Mutations in an antibody Fv directed at a Flavobacteriaceae DUF4280 domain-containing protein

A loop lysine, offering both a charged tip and a long aliphatic stem, marked the site on the target, a DUF4280 domain-containing protein from Flavobacteriaceae. The site also included other loop residues and strands bearing valine and leucine. All structures and binding effects described here, however plausible, were computed and not measured.

Target sequence: MEDYIVVESATMQCKYGSVESSFLNSEDHGFKIEDKNPILDSNVNICDFIFCCLHKKACEFETLEKKWLNTANSGTAEGKYITTKSVLLCKQGGVISIVNSGQDCIIEKAGTLKIVGLK

Starting Fv: VH: QVQLVQSGAEVKKPGASVKVSCKASGYTFTDYDLNWMRQAPGQGLEWMGWINIEFGVIKYADKFQGRVTFTLDTSISTAYMELSRLRSDDTAVYYCARPEEKGTGFAYWGQGTLVTVSS VL: DVVMTQSPLSLPVTLGQPASISCRSSQSLDSFFVGSVLHWYLQKPGQSPQLLIYKISNRASGVPDRFSGSGSGTDFTLKISRVEAEDVGVYYCMQEQPTTATFGQGTKLEIK

A model of the two together, with the target as the first chain:
């Protein structure tokens, strides 16, 4: 998978979660990709994953660290952009990863899915 | 049959580096985290760090931060631990280990690699 | 950081008698939503460590039922109901968090 900057419409998964999740908010930092705000490493505000298969109970997601890891080298004064290789660690032992960067270049009806994003 | 096979014993001089390998077989290498431990002669076990293999996310114990480096070659299901600027008190048996499942301790251990640091 | 303290550090035992090893953590392990747990290992002479007990009281595969674990909060205990010659070695407790772990100093069990 190529490294792409993650934007506000991205989806993510937990290794032990029952559903995919999304960001609860985003901020305008003055730079947009496909009219969407990129996500900084400090934005850990995400939906939970409903059920935790590791602990056999409702997801009690809470970040282990207050930032995403494996970030881009680029960013703003306020933080680094996250990429499709970034992860967020859960205090309950899960690893949250990006499923879709939120950058879209789908050529519908042509049968080719192409993701065009900023690395 | 899960198996972790480590590289052979090494003798090094102070100031050198050593790189210990841990080759996994019998399971999907990227599905499980690895931990590195060491044990000086006549001493207890000491945790050196952790690596999530799927995403390459690493935590080092504070004592080794700046001297230890974990790397991976997933094409041959092998993890590496490199310790630099060796001192005589780095003489130890080094182990890799993985759990049966997250949070269940380390069920599978390598056979250990003796590293001797002497002038 | 969580510090694990074992006692005793040396435990001579007569064959067939019970043995008990204590492990104390510097912080409570009870209230964890973080997946932090307590495990026990045996390292027999000349061997790699082997997992005995995981998550306080669960015996690992192949571990005899004479081994049991218990505890909560900061205080944890490994018990051997009847010590056998094959139980000789060093016993370690270990606490585990999602990305870190800490061992106790070890308890050397030997037959007197």
């Amino acid at each position: 998978m190529e490294d792409y900057i993650v934007v506000e419409s991205a989806t993510m998964q937990c290794k032990y979660g029952s559903v995919e999740s999304s960001f609860l908010n985003s901020e305008d930092h003055g730079f947009k990709i496909e009219d969407k705000n990129p996500i900084l490493d400090s934005n850990v505000n995400i939906c939970d994953f409903i059920f935790c298969c590791l602990h056999k109970k409702a997801c009690e997601f809470e970040t282990l660290e207050k930032k995403w890891l494996n970030t881009a080298n680029s960013g703003t004064a306020e933080g680094k952009y996250i990429t499709t290789k970034s992860v967020l660690l859960c205090k309950q032992g899960g690893v949250i990863s990006i499923v879709n960067s939120g950058q879209d270049c789908i050529i519908e009806k042509a049968g080719t899915l192409k993701i065009v994003g900023l690395k | 049959q899960v198996q972790l096979v480590q590289s052979g014993a090494e003798v090094k001089k102070p100031g050198a580096s050593v790189k210990v390998s841990c080759k996994a077989s019998g399971y999907t290498f990227t599905d499980y985290d690895l931990n590195w431990m060491r044990q000086a002669p006549g001493q207890g076990l000491e945790w050196m760090g952790w690596i999530n293999i799927e995403f390459g996310v690493i935590k080092y114990a504070d004592k080794f931060q700046g001297r230890v480096t974990f790397t991976l070659d997933t094409s041959i299901s092998t993890a590496y631990m490199e310790l630099s600027r060796l001192r005589s008190d780095d003489t130890a048996v080094y182990y890799c280990a993985r759990p049966e499942e997250k949070g269940t301790g380390f069920a599978y251990w390598g056979q250990g690699t003796l590293v001797t640091v002497s002038s | 950081d969580v510090v694990m303290t074992q006692s005793p550090l040396s435990l001579p035992v007569t064959l067939g008698q019970p043995a008990s090893i204590s492990c104390r953590s510097s912080q409570s392990l009870d209230s964890f939503f973080v997946g932090s747990v307590l495990h026990w290992y045996l390292q027999k002479p000349g061997q790699s460590p082997q997992l005995l007990i995981y998550k306080i009281s669960n015996r690992a595969s192949g571990v005899p039922d004479r081994f049991s674990g218990s505890g909560s909060g900061t205080d944890f205990t490994l018990k051997i109901s009847r010590v056998e010659a094959e139980d000789v070695g060093v016993y370690y407790c270990m606490q585990e968090q999602p990305t870190t772990a800490t061992f106790g100093q070890g308890t050397k069990l030997e037959i007197k």

Residues were numbered sequentially along each chain, and Fv residues are labelled heavy or light. In the starting model, light Phe33 and light Pro98 lay against that lysine, target Lys91, while heavy Asp31, Phe55, Lys59 and Lys102 engaged other parts of the site. Each candidate was compared with its parent, the best design at that point.

1. Taken alone, heavy Phe55 to Leu was predicted to bind far less tightly than the parent. In CDR-H2, the phenylalanine had covered target strand residues Val87, Val95 and Ser97 and made a backbone hydrogen bond to target Asn70. The mutant could not be placed reliably, suggesting that leucine was no substitute for the broad, flat ring.

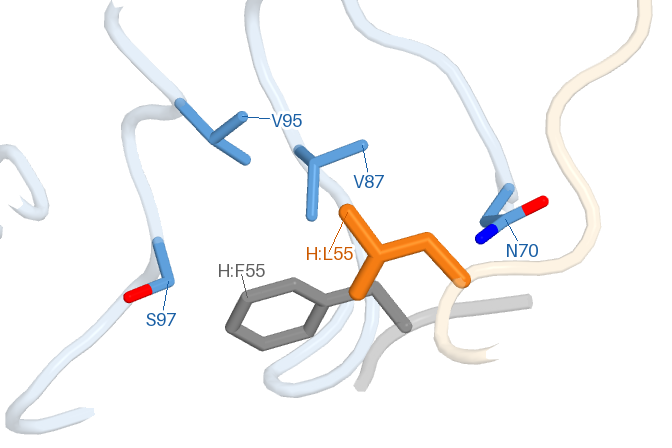
Heavy Phe55 to Leu, with the old side chain in gray, the new in orange, and target Asn70, Val87, Val95 and Ser97 in blue. Each close-up shows one of several predicted models, with close polar atoms joined by dashes; the text goes by what most predictions agree on, which may be fewer bonds.

2. With light Pro98 changed to Ala, the modelled interaction was strongly disfavoured. This CDR-L3 proline had rested on target Lys91 and Gly93. No dependable binding mode emerged for alanine, which may have offered that loop too little surface.

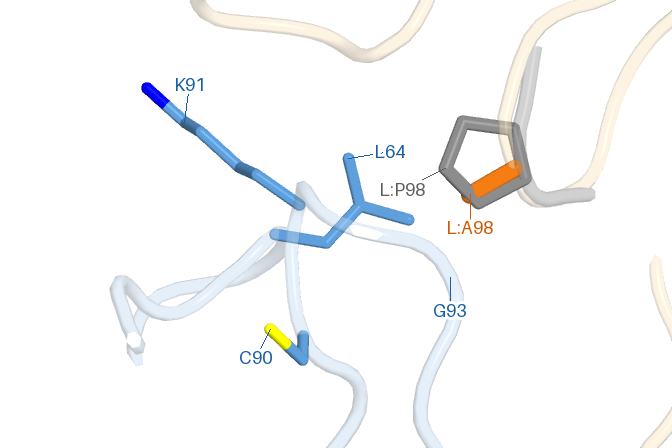
Light Pro98 to Ala, overlaid on the parent pose, with target Leu64, Cys90, Lys91 and Gly93.

3. For light Pro98 to Gln, predicted affinity was far lower than the parent's. The bound arrangement was uncertain, but a long, polar side chain plausibly suited target Lys91 and Gly93 less than the compact, nonpolar proline had.

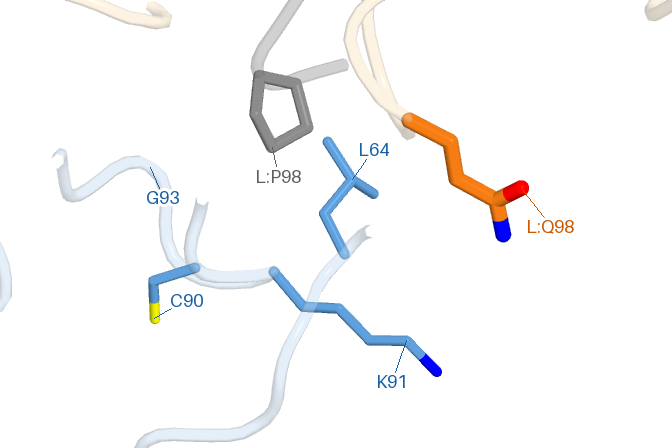
Light Pro98 to Gln, overlaid on the parent pose, with target Leu64, Cys90, Lys91 and Gly93.

4. The computed binding outcome for heavy Lys102 to Val with light Gly35 to Arg was a large loss. The CDR-H3 lysine had lain against target Leu54 and Gly93, whereas the CDR-L1 glycine had made no lasting contact. The candidate gave no trustworthy complex, and the two effects could not be separated.

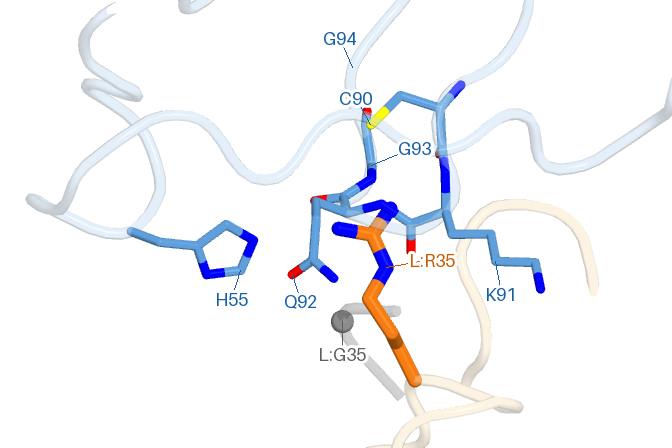
Light Gly35 to Arg, overlaid on the parent pose, with target His55 and Cys90 through Gly94.

5. When heavy Phe55 to Ile and light Val34 to Thr were introduced, the predicted complex was much weaker, with no well-defined geometry. The CDR-L1 valine had only grazed target Lys91 and Gln92. Removal of the ring from the target strands therefore seemed the likelier cause, although this pair did not isolate it.

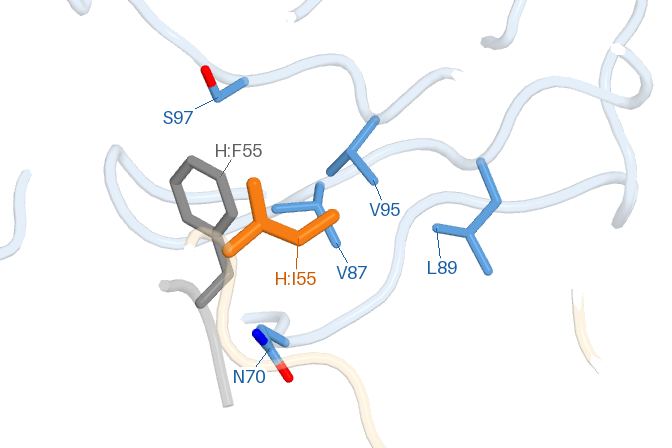
Heavy Phe55 to Ile, overlaid on the parent pose, with target Asn70, Val87, Leu89, Val95 and Ser97.

6. On its own, light Pro98 to Val was expected to bind more tightly than the parent. Valine kept the contacts with target Lys91 and Gly93 and also reached target Leu64, so its branched, nonpolar side chain appeared to fill the space better. This candidate became the parent.

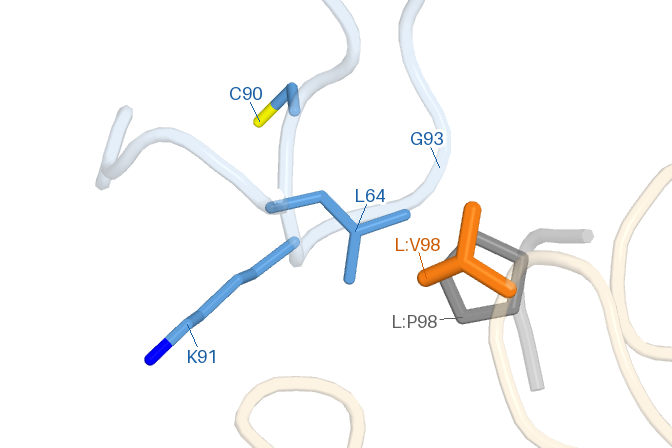
Light Pro98 to Val, with target Leu64, Cys90, Lys91 and Gly93.

7. With heavy Gly56 to Asn and light Gly35 to Leu, the modelled interaction was favoured. Heavy position 56, in CDR-H2, made no persistent contact before or after. Light Leu35, unlike the glycine, formed a main-chain to main-chain hydrogen bond with target Lys91 and leaned on target Gln92. Light Val34 exchanged target His55 for Lys91, and light Phe33 stopped packing against target Gln92. The contacts pointed to the leucine without establishing its share, and both mutations were carried forward.

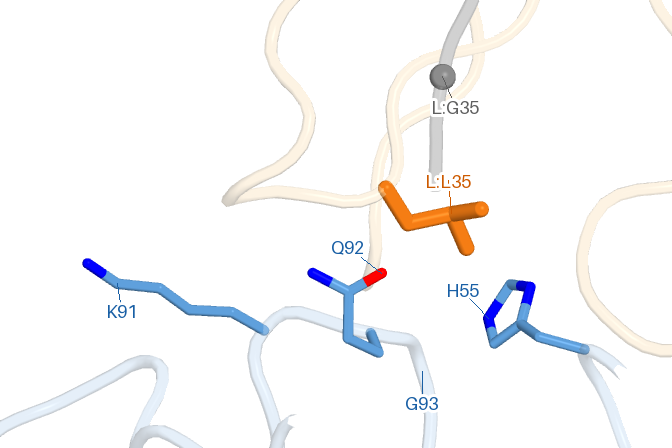
Light Gly35 to Leu, with the old binder overlaid on the new pose beside target His55, Lys91, Gln92 and Gly93.

8. For heavy Phe55 to Gln with light Leu35 to Asp, computed affinity was much lower. Polar groups replaced both the ring on the target strands and the leucine against target Gln92. No credible placement was obtained, and either mutation could have been responsible.

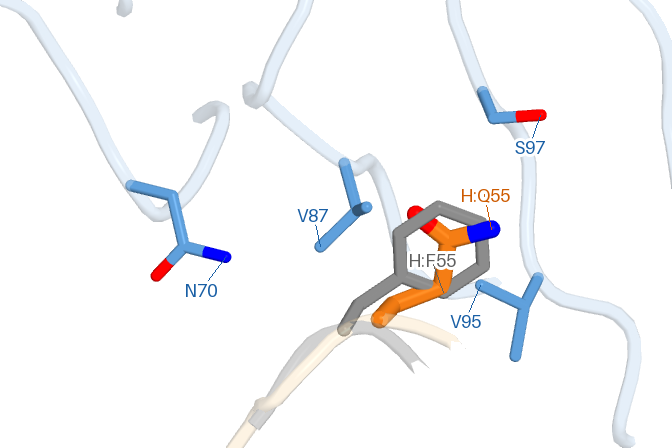
Heavy Phe55 to Gln, with target Asn70, Val87, Val95 and Ser97.

9. The predicted binding outcome for light Val98 to Pro, a reversion, was a loss. Proline retained target Gly93 but gave up Leu64 and Lys91, and a new contact between light Leu35 and target His55 evidently did not compensate. The preference for valine thus held in a second background.

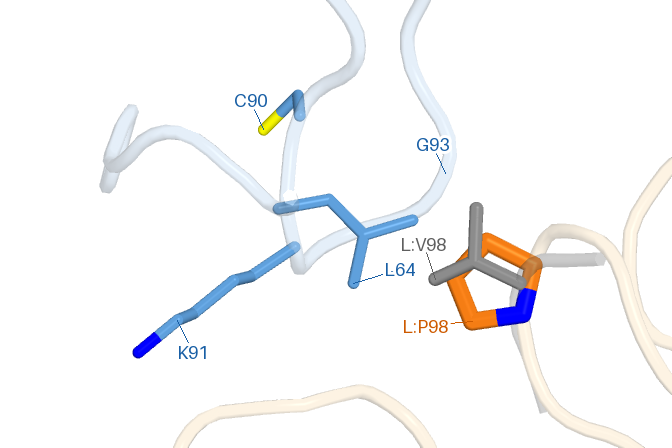
Light Val98 to Pro, with target Leu64, Cys90, Lys91 and Gly93.

10. When light Phe33 to Asp was introduced, the modelled complex was tighter. In the parent, this CDR-L1 residue had supplied only a backbone hydrogen bond to target Gln92. Aspartate preserved that bond, packed against target Lys91 and formed a salt bridge with it, apparently turning an underused position into a polar partner for the lysine. The mutation was retained.

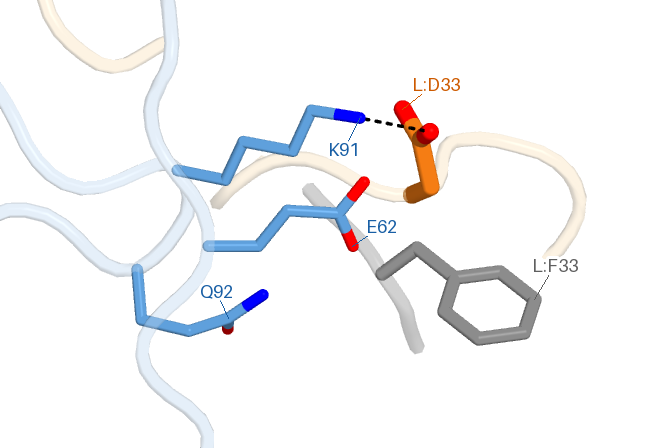
Light Phe33 to Asp, with target Glu62, Lys91 and Gln92.

11. Taken alone, light Asp33 to Thr was predicted to bind about as tightly as the parent. A hydrogen bond to target Lys91 replaced the salt bridge and packing, while the backbone bond to target Gln92 persisted. A neutral polar partner therefore seemed sufficient, though the parent kept aspartate.

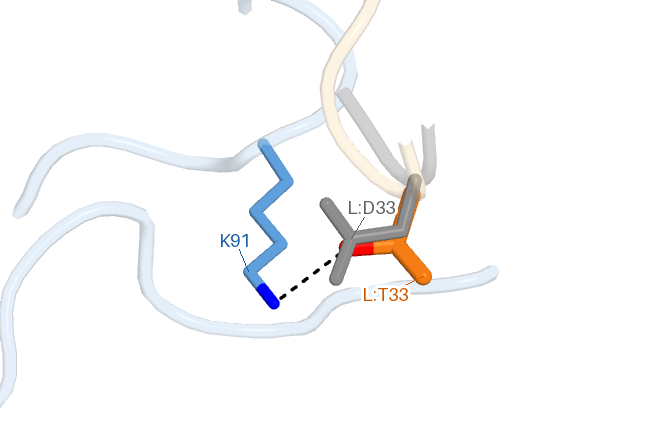
Light Asp33 to Thr, with target Lys91.

12. With heavy Val57 changed to Ile, the computed interaction was essentially unaffected. The CDR-H2 valine had only brushed target Leu69, Asn70, Val87 and Leu89. The larger isoleucine settled against Leu69 and Val87, but this closer fit brought no evident benefit and was not adopted.

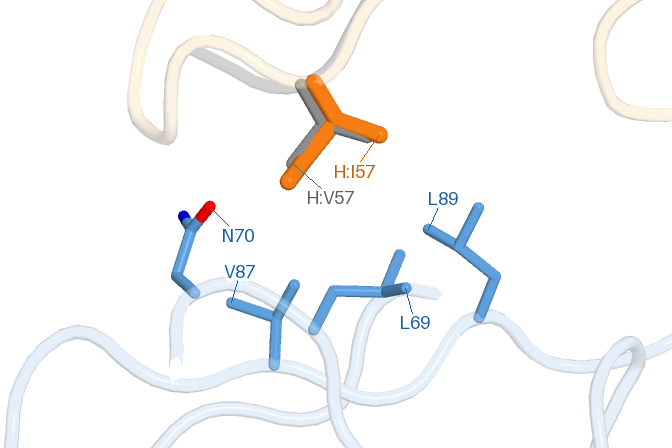
Heavy Val57 to Ile, with target Leu69, Asn70, Val87 and Leu89.

13. For heavy Asp31 to Glu with heavy Val57 to Ser, expected affinity was far lower. The CDR-H1 aspartate had made a backbone hydrogen bond to target Lys15, and the valine had bordered a largely nonpolar patch. The candidate had no reliable orientation, and these modest contacts did not readily explain so large a drop.

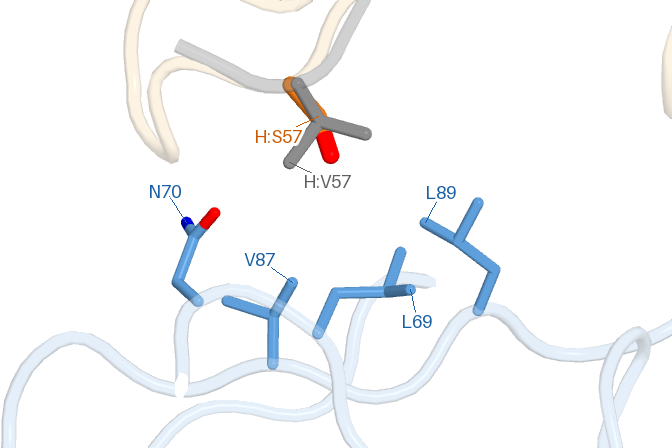
Heavy Val57 to Ser, overlaid on the parent pose, with target Leu69, Asn70, Val87 and Leu89.

14. The modelled binding outcome for heavy Lys59 to Tyr was neutral. In CDR-H2, a salt bridge to target Glu65 became a hydrogen bond, and the tyrosine met target Leu89. Heavy Val57 gained packing against target Leu69 and heavy Glu101 a hydrogen bond to target Tyr16, but heavy Glu101 and Lys102 both lost target Leu54. The changes presumably cancelled, and lysine stayed.

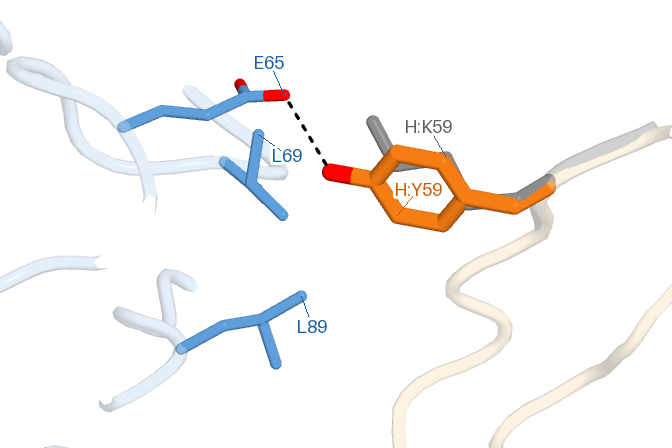
Heavy Lys59 to Tyr, with target Glu65, Leu69 and Leu89.

15. When heavy Phe55 to Ile was introduced by itself, the predicted complex was much weaker. Isoleucine still touched target Val87 and Val95 but lost Ser97 and the backbone bond to Asn70. The salt bridge from heavy Lys59 to target Glu65 also disappeared, suggesting that the ring had helped seat the wider loop.

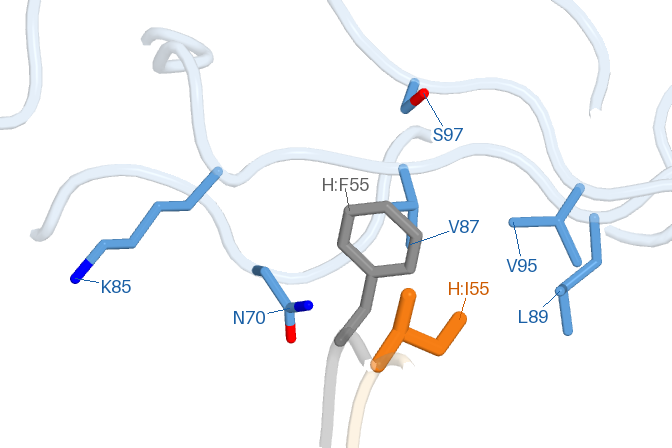
Heavy Phe55 to Ile, with target Asn70, Lys85, Val87, Leu89, Val95 and Ser97.

16. On its own, light Leu35 to Lys was expected to bind less tightly than the parent. The main-chain bond with target Lys91 survived, but packing against target Gln92 did not. The leucine side chain thus appeared to contribute, and a positive charge near Lys91 may have added a penalty.

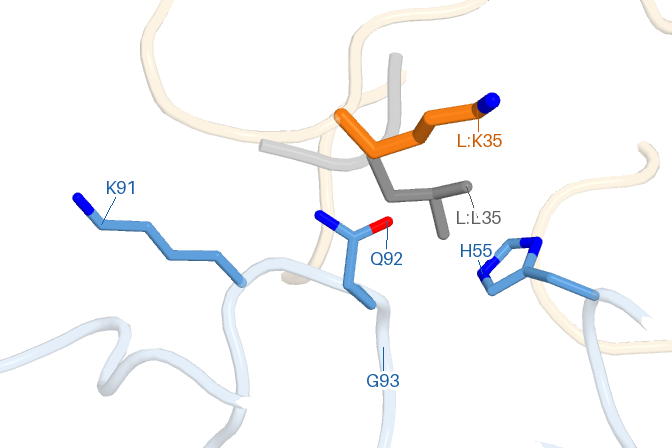
Light Leu35 to Lys, with target His55, Lys91, Gln92 and Gly93.

17. With heavy Phe55 changed to Asn, the computed interaction was disfavoured. Asparagine held the backbone bond to target Asn70 and the contact with Val87, but reached neither Val95 nor Ser97. The loss was milder than with isoleucine, so preserving the backbone bond may have mattered alongside nonpolar coverage.

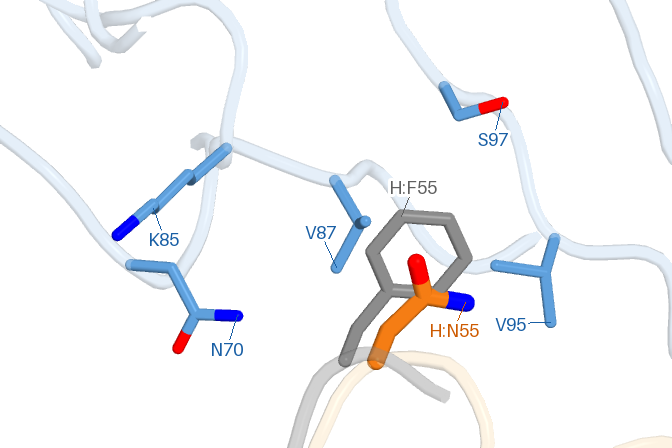
Heavy Phe55 to Asn, with target Asn70, Lys85, Val87, Val95 and Ser97.

The best design overall was candidate 10, which combined heavy Gly56 to Asn with light Phe33 to Asp, Gly35 to Leu and Pro98 to Val. It was predicted to bind far better than the starting Fv, and its interface was modelled with confidence.

Final Fv: VH: QVQLVQSGAEVKKPGASVKVSCKASGYTFTDYDLNWMRQAPGQGLEWMGWINIEFNVIKYADKFQGRVTFTLDTSISTAYMELSRLRSDDTAVYYCARPEEKGTGFAYWGQGTLVTVSS VL: DVVMTQSPLSLPVTLGQPASISCRSSQSLDSFDVLSVLHWYLQKPGQSPQLLIYKISNRASGVPDRFSGSGSGTDFTLKISRVEAEDVGVYYCMQEQVTTATFGQGTKLEIK

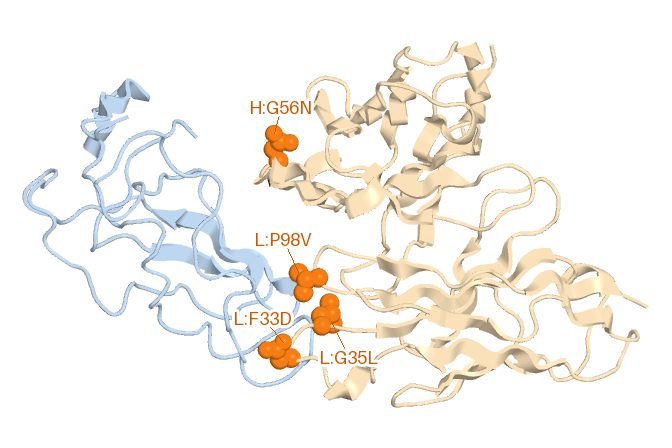
The final complex, with the target in pale blue, the Fv in pale orange, and side chains that differ from the start as orange spheres.

On the light chain, the predictions favoured surrounding the target loop from Lys91 to Gly93. This called for a small polar partner for Lys91 at light position 33, either aspartate or threonine, leucine at light 35 against Gln92, and valine at light 98 spanning Leu64, Lys91 and Gly93. Light Val34 added packing against the lysine. Lysine at light 35 was disfavoured, as were proline and especially alanine or glutamine at light 98.

On the heavy chain, the predictions favoured keeping Phe55 across target Val87, Val95 and Ser97, since every aliphatic or amide replacement tried fared worse. Heavy 57 accepted valine or isoleucine, and heavy 59 accepted lysine or tyrosine as a partner for target Glu65. Heavy Asp31 at target Lys15, and heavy Glu101 and Lys102 at target Leu54, completed the interface. These three, like heavy Asn56, were never varied alone, so their individual requirements remained open.